# Mutating a minibinder against an Actinomycetota nucleotidyltransferase

The target is a nucleotidyltransferase from Actinomycetota.

Target sequence: MSSHALERRDAARLTHIVGACERIEHYCSTGRSSLDDHRTYDAVLHCLTVIGEALGALSDDAYARLGSVPANIPKAQRNLIVHEYWRVDPEIIWATVERAIPALRVDATAALGT

Starting binder sequence: SNSAYALLFYLFKVMQGDVLLNKDKKSKEEIKEDKKILEKMYEILKKDPDFSKEILKFMKELIDEV

The two are predicted to dock like this:
């Protein structure tokens, strides 16, 4: 695989995504019941917000490096509306933590070229 | 607003792809539970009048493949 030079701002955003994913995985390491603690739940939501903002700020080139994401999502649709949607549905939050976050961590790490 | 569901859609695609790739390894109960979560994501997005009708149609087609 050829690695192109990644813009410094995109590398920082991808690094923030990896860090936020790692924090979520750590916070939820004992499983679904981790989210029953309100402090943990709020910390996870904050990390999801960090991820959403970073995804929305990526250049198209950096976004395209995320192998599992749909290549054609417009930048305007990358952002999260955390407060309205996933706060009211804990099943969606857990599915995100369990399924999407590990995949995104792998994709963001790969996009960084390590 | 028409911004706003990239990570939710990312979750949808990851889950739908995982179910299709691992169908033989998953129990019927696991597949049924994953399908319920996919349907719930679809219903959340369907409630937003600004969300793309074409993407919703595509999502419904993918759920039906599960």
């Amino acid at each position: 695989m050829s690695s192109h030079a990644l813009e410094r701002r995109d590398a920082a955003r991808l690094t923030h995504i990896v860090g936020a994913c790692e924090r979520i995985e750590h916070y939820c390491s004992t499983g679904r019941s981790s989210l029953d603690d309100h402090r943990t739940y709020d910390a996870v939501l904050h990390c999801l917000t960090v991820i959403g903002e970073a995804l929305g700020a990526l250049s198209d080139d950096a976004y395209a490096r995320l192998g599992s994401v749909p290549a054609n999502i417009p930048k305007a649709q990358r952002n999260l509306i955390v407060h309205e949607y996933w706060r009211v549905d804990p099943e969606i939050i857990w599915a995100t933590v369990e399924r999407a976050i590990p995949a995104l961590r792998v994709d963001a790490t790969a996009a960084l070229g390590t | 607003s028409n911004s706003a569901y990239a990570l939710l859609f990312y979750l949808f695609k990851v889950m739908q792809g995982d179910v299709l790739l691992n169908k033989d390894k998953k129990s019927k109960e696991e597949i049924k539970e994953d399908k319920k979560i996919l349907e719930k994501m679809y219903e959340i997005l369907k409630k937003d009048p600004d969300f793309s009708k074409e993407i919703l149609k595509f999502m419904k087609e993918l759920i039906d493949e599960v």

All structures and effects on binding described here are computed by a model, and none is measured.

## M15Q

M15, in the binder's first helix, rests against the target's R99. With glutamine installed in its place, the design is predicted to be an inferior binder.

The model finds no convincing way to dock this variant. Methionine can lie along the hydrocarbon part of an arginine side chain, and a polar amide may be a poor substitute in that role. The starting design remains the running best.

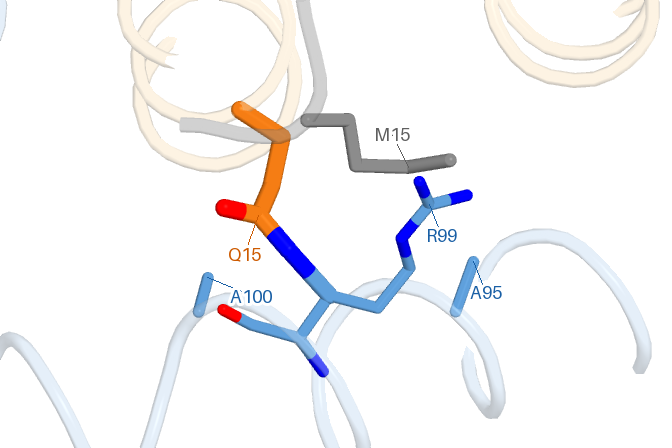
M15Q beside the target's A95, R99 and A100, with the old side chain in gray, the new one in orange and target residues in blue. Dashes in these pictures mark polar contacts in a single prediction; the text goes by what most predictions agree on, which may be fewer bonds.

## Y10V

The binder's Y10, also in the first helix, touches the target's S68, V69, A100 and L104, and forms hydrogen bonds with D107 and the backbone of L104. Carrying Y10V, the binder forms a predicted interaction that roughly matches that of the running best.

Valine keeps only the contact with V69 and has no hydroxyl for hydrogen bonding. The contacts do not explain why this loss costs so little, a reminder that a well-connected residue can still be replaceable. The mutation is not kept.

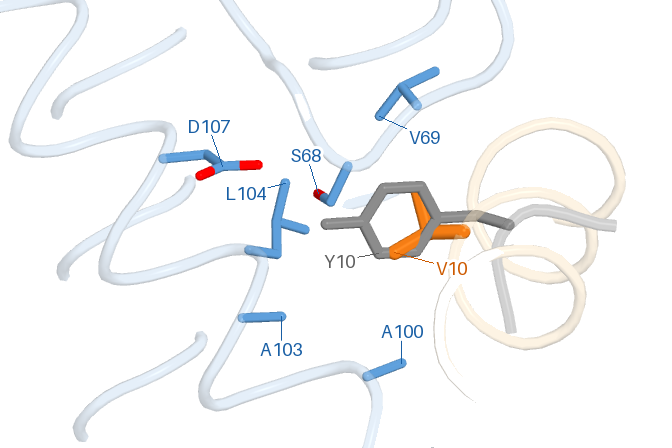
Y10V among the target's S68, V69, A100, A103, L104 and D107.

## Y10H/L11Y

This variant replaces the same tyrosine along with its neighbor L11, which sits against A95, T96 and A100 on a target helix. Swapped into the running best, Y10H/L11Y severely impairs predicted binding.

No reliable complex emerges. The tyrosine at position 11 may be too bulky for a surface so close to the target's backbone, or histidine may be too polar beside V69 and L104. Their effects cannot be separated, and both are discarded.

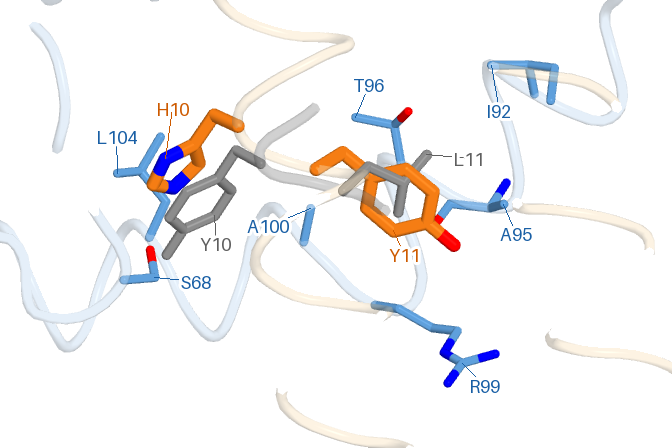
Y10H/L11Y near the target's S68, A95, T96, R99, A100 and L104.

## A6V/I44V

Consider A6V/I44V. The binder's A6 touches the target's R78 and makes a backbone-to-backbone hydrogen bond with Q77, while I44, in the second helix, leans on the target's Y85. Relative to the running best, the predicted affinity is neither raised nor lowered.

V6 touches L55 and R78, without the backbone bond, and V44 meets V82 and Y85. Both mutations are modest changes in nonpolar size, and the gains and losses may simply balance. Neither is carried forward.

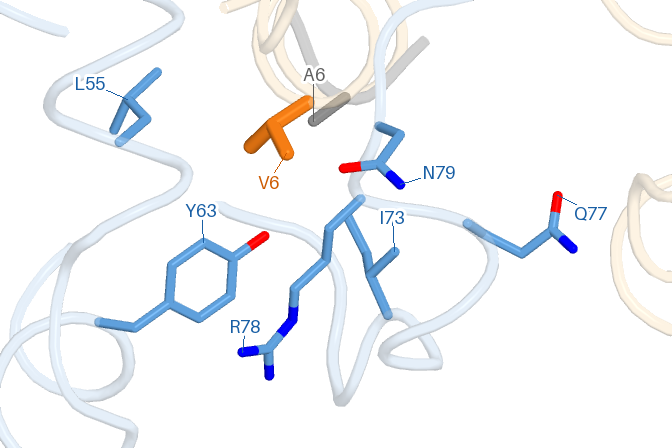
A6V with the target's L55, Y63, I73, Q77, R78 and N79.

## K36R

K36, in the binder's second helix, has no lasting contact with the target. It seems that arginine, when placed here, is favorable to predicted binding.

R36 forms a salt bridge with the target's E91. Arginine reaches a little farther than lysine, and its guanidinium group pairs well with a carboxylate, which probably explains how the same charge now finds a partner. It may also offset the binder's E33, which lies near E91 in the starting design. This variant becomes the running best.

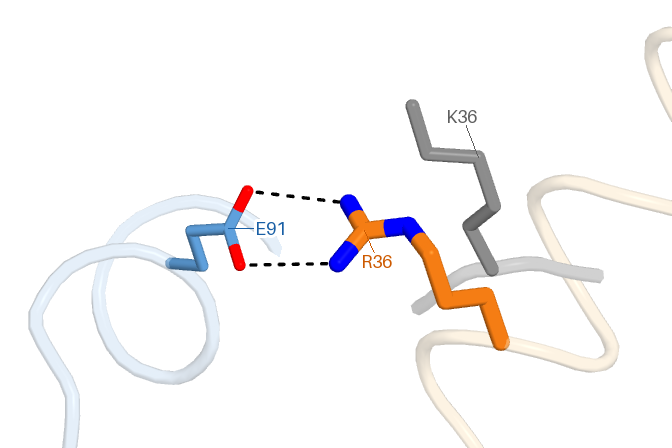
K36R and the target's E91.

## K13Q/M15I

In the running best, the binder's K13 touches V69 in a target loop, and M15 still lies against R99. With K13Q/M15I, predicted binding stays put.

Q13 forms a hydrogen bond with the target's Y63 and nestles against V69, P70 and I73, while I15 preserves the contact with R99. Unlike glutamine at position 15, isoleucine offers a nonpolar surface, which may be why it is tolerated. The added contacts at position 13 bring no net gain in this pairing, and the running best is unchanged.

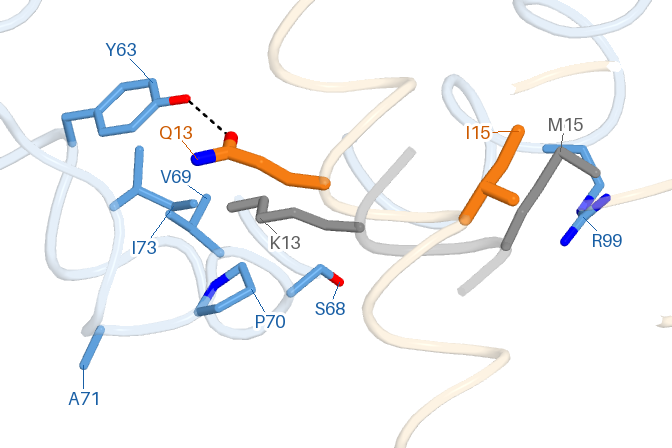
K13Q/M15I with the target's Y63, V69, P70, I73 and R99.

## S3R

S3, near the start of the binder's first helix, touches the target's G52. With S3R installed, the design is expected to be an equivalent binder.

The arginine only grazes A76, Q77, R78 and L80, and the binder's I55 loses its contact with the target's Q77. The long side chain appears to find no firm partner in this pose, and the variant is set aside.

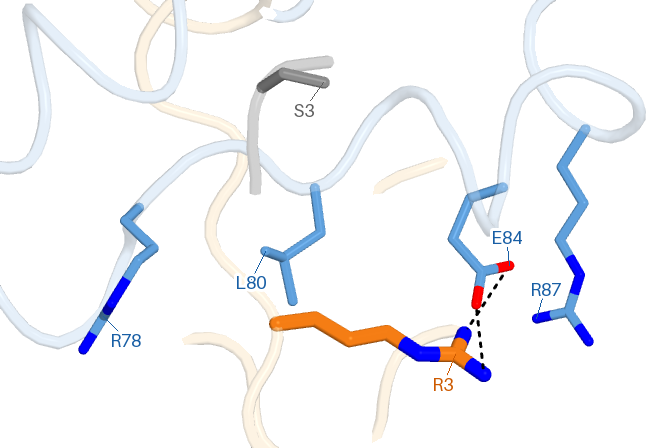
S3R near the target's R78, L80, E84 and R87, with the old binder superimposed on the new pose.

## S3R/G17K

The serine beside the target's G52 again becomes arginine, this time together with a mutation at the binder's G17, a first-helix residue with no persistent target contact. Carrying S3R/G17K, the binder forms a predicted interaction that is stronger than that of the running best.

R3 now lies against the target's G56, while K17 makes no regular contact. Since S3R alone makes little difference, G17K seems to matter, either by itself or in combination. The contacts do not show how, but lysine favors a helix much more than glycine does and could steady the binding surface. Both mutations join K36R in the running best.

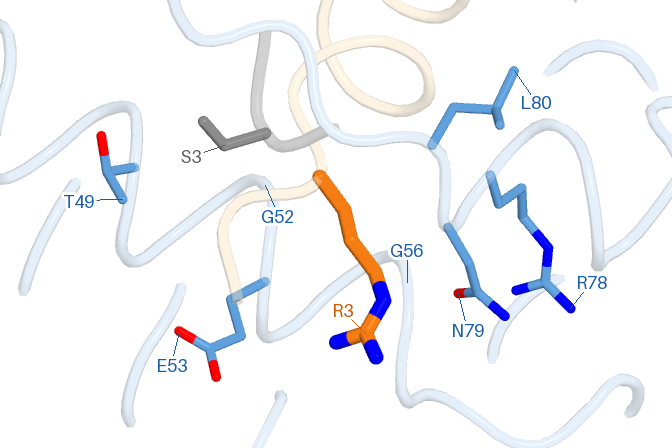
S3R with the target's G52, E53, G56, R78 and L80.

## A4N/L11F

The binder's A4 has no consistent target contact in the running best, while L11 still sits on A95, T96 and A100. Swapped in together, A4N and L11F impair predicted binding.

N4 touches the target's I81 and V82 and makes a backbone-to-backbone hydrogen bond with I81. F11 keeps the leucine's partners and adds R99. Elsewhere, the binder's M41 gains a contact with I92, but Y10 loses its contact with A100. One reading is that the larger ring props the helix away from the target, although A4N may share the blame. Neither mutation is kept.

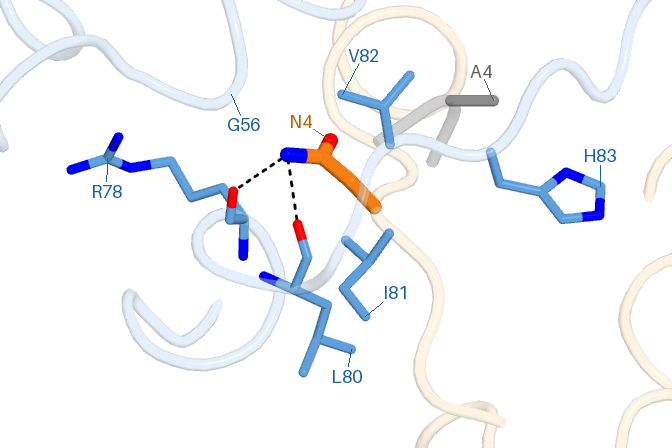
A4N near the target's R78, L80, I81, V82 and H83, with the old binder superimposed on the new pose.

## M15I

Consider M15I on its own, replacing the binder methionine that rests on the target's R99. Relative to the running best, the computed affinity is essentially unchanged.

I15 only brushes R99, so close packing there appears dispensable. Taken with M15Q, this suggests that nonpolar character matters more at this position than exact shape. Methionine stays.

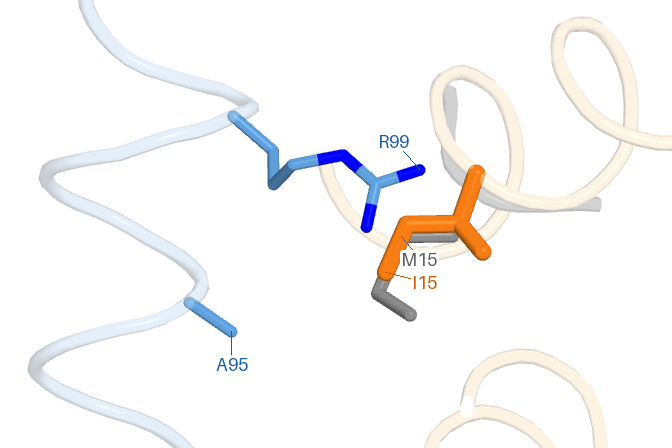
M15I beside the target's A95 and R99.

## A4V/L11K

This variant puts valine at the binder's A4, which has no settled partner, and lysine at L11, which faces the target's A95, T96 and A100. It seems that the pair, when placed in the running best, is highly unfavorable to predicted binding.

The model cannot place the binder with any certainty. Lysine would bring a positive charge onto a largely nonpolar patch next to the target's R99, making it the likelier cause, though the two mutations are not tested apart. Both are dropped.

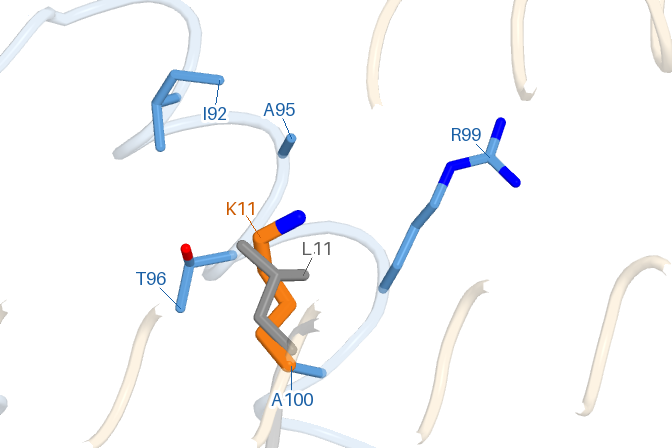
L11K facing the target's I92, A95, T96, R99 and A100.

## I37L

I37, in the binder's second helix, lies against the target's E91. When it becomes leucine, predicted binding holds about level.

L37 keeps the same contact. The two side chains are equal in size and differ only in branching, so either can probably cover the hydrocarbon part of the glutamate. The running best keeps isoleucine.

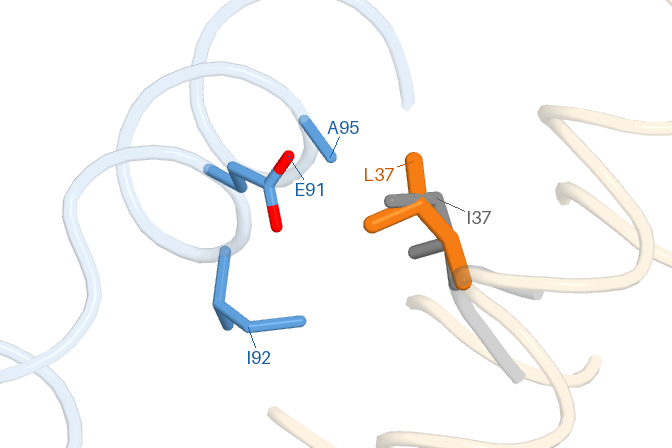
I37L next to the target's E91, I92 and A95.

## M41W/D50H

The binder's M41, in the second helix, makes glancing contact with the target's I92, and D50, in the following loop, does the same with Q77. With M41W/D50H installed, the design is predicted to be a poorer binder.

W41 settles against I92, H50 forms a backbone hydrogen bond with Q77, and the binder's F58 gains a contact with the target's P70. These additions do not account for the decline. Fitting in a tryptophan could carry a cost, as could removing the loop's aspartate. Neither mutation is carried forward.

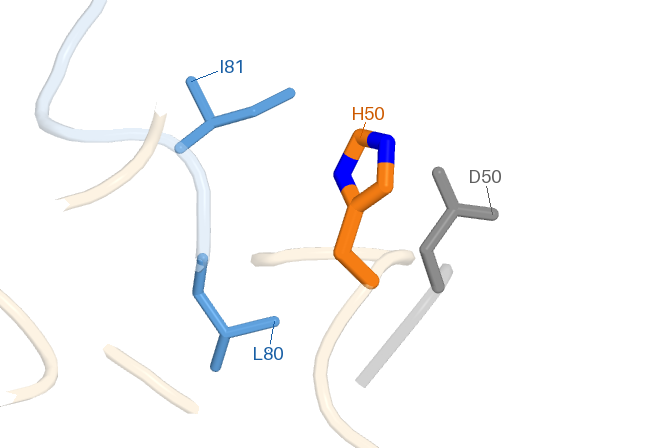
D50H near the target's L80 and I81.

## I44V/D50E

In the running best, the binder's I44 only skims the target's Y85, D89 and I92, and D50 lightly touches Q77. Carrying I44V/D50E, the binder forms a modelled interaction that is weaker than that of the running best.

V44 rests on Y85, E50 has no stable partner, and the binder's R3 gains a backbone-to-backbone hydrogen bond with the target's I81. The contacts offer no clear cause. I44V was tolerated in an earlier pairing and both variants that replace D50 fare worse, so aspartate may help shape the binder's loop, but that remains a guess. The running best stands.

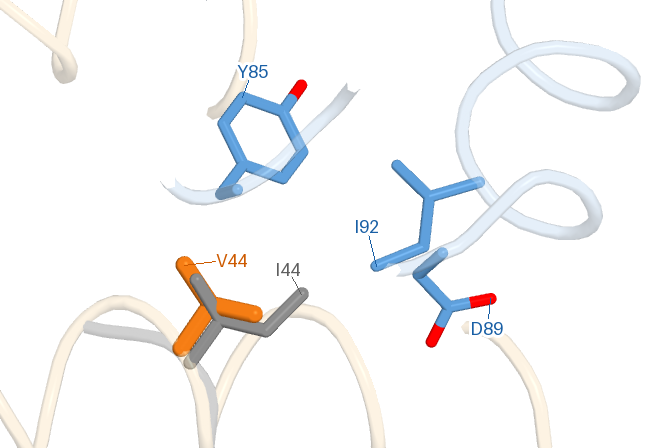
I44V with the target's Y85, D89 and I92.

## S1K/M41W

S1, at the binder's N-terminus, is in slight contact with the target's E53 and I81, as M41 is with I92. Swapped into the running best, S1K/M41W sharply impairs predicted binding.

K1 touches the target's N79 and forms no salt bridge with E53, while W41 again meets I92. The binder's Y10 loses both its contact with A100 and its hydrogen bond to the L104 backbone, suggesting that the first helix has shifted. Both variants containing W41 decline, which casts suspicion on its bulk without isolating it. The pair is discarded.

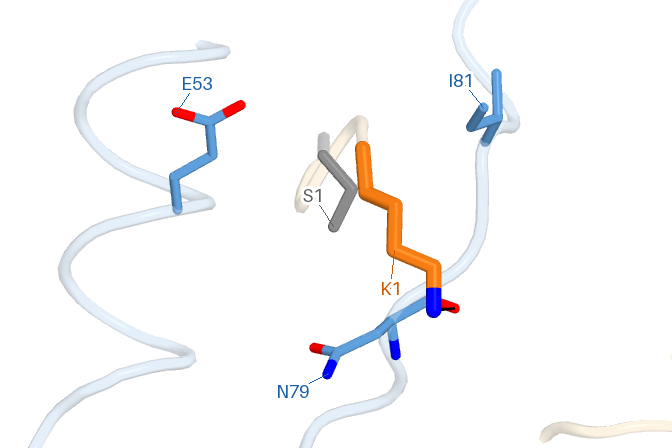
S1K near the target's E53, N79 and I81.

## L11A/K13Q

Consider L11A/K13Q. The binder's L11 covers the target's A95, T96 and A100, and K13 now touches P70. Relative to the running best, the predicted affinity is raised.

A11 makes only light contact with T96 and A100. Q13 lies against V69 and P70 and forms a hydrogen bond with the backbone of A71. The binder's F51 gains a contact with I73, while K40 no longer presses against D89.

A small residue at position 11 may let the helix seat more comfortably while glutamine secures the target's loop. That would fit the declines with tyrosine, phenylalanine and lysine at position 11. However, K13Q brought no gain alongside M15I and L11A is never tested alone, so neither can take sole credit. Both are kept.

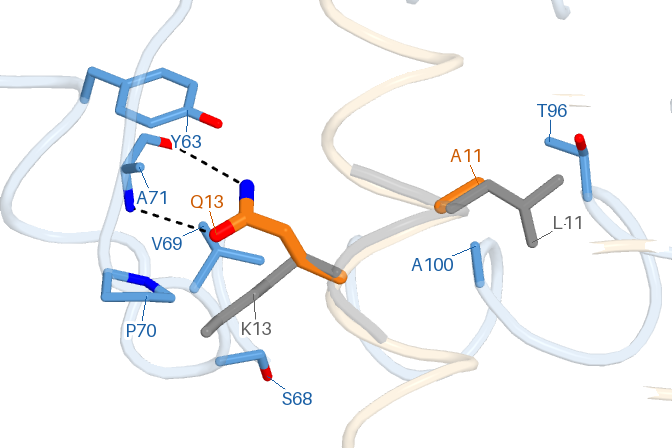
L11A/K13Q with the target's V69, P70, A71, T96 and A100.

## The final design

The best design overall carries S3R/L11A/K13Q/G17K/K36R. It is predicted to bind far better than the starting design, and its interface is modelled with confidence.

Final binder sequence: SNRAYALLFYAFQVMQKDVLLNKDKKSKEEIKEDKRILEKMYEILKKDPDFSKEILKFMKELIDEV

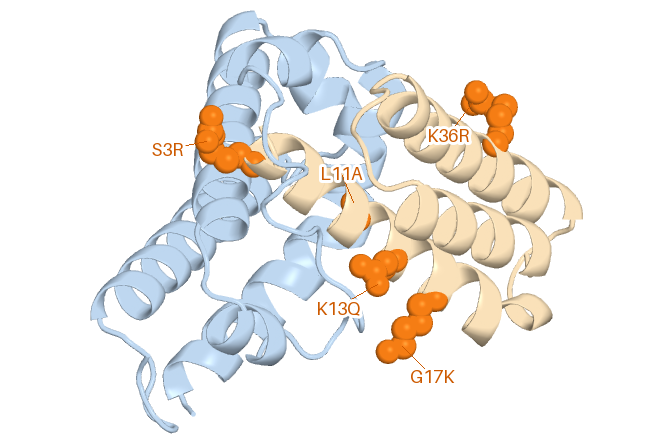
The final complex, with the target in pale blue, the binder in pale orange and side chains that differ from the start as orange spheres.

## What this target wants from a binder

The predictions favor a first helix that lays nonpolar side chains along the target. In the final model, the binder's L7 meets L48, I51, L55 and T96, F9 meets A71 and I73, and V14 meets A103, though none of these positions is varied here. Y10 touches V69, A100 and L104 and forms a hydrogen bond with D107, yet valine there does about as well. Position 15, beside R99, appears to need a nonpolar residue such as methionine or isoleucine.

The favored combinations put alanine at binder position 11 with glutamine at 13, facing the target's V69–A71 loop, and arginine at 3 with a helix-friendly lysine at 17. Complementary charges complete the modelled interface: the binder's D18 and D34 pair with R99, R36 with E91, and K40 with D89 and E91. Of these, R36 has the support of a single-mutation gain.

The predictions disfavor glutamine at binder position 15. On the weaker evidence of paired mutations, they also argue against aromatic residues or lysine at 11, tryptophan at 41 and replacement of D50. Several variants add contacts and still lose predicted affinity, so a mutation is best judged by how the whole binder sits on the target.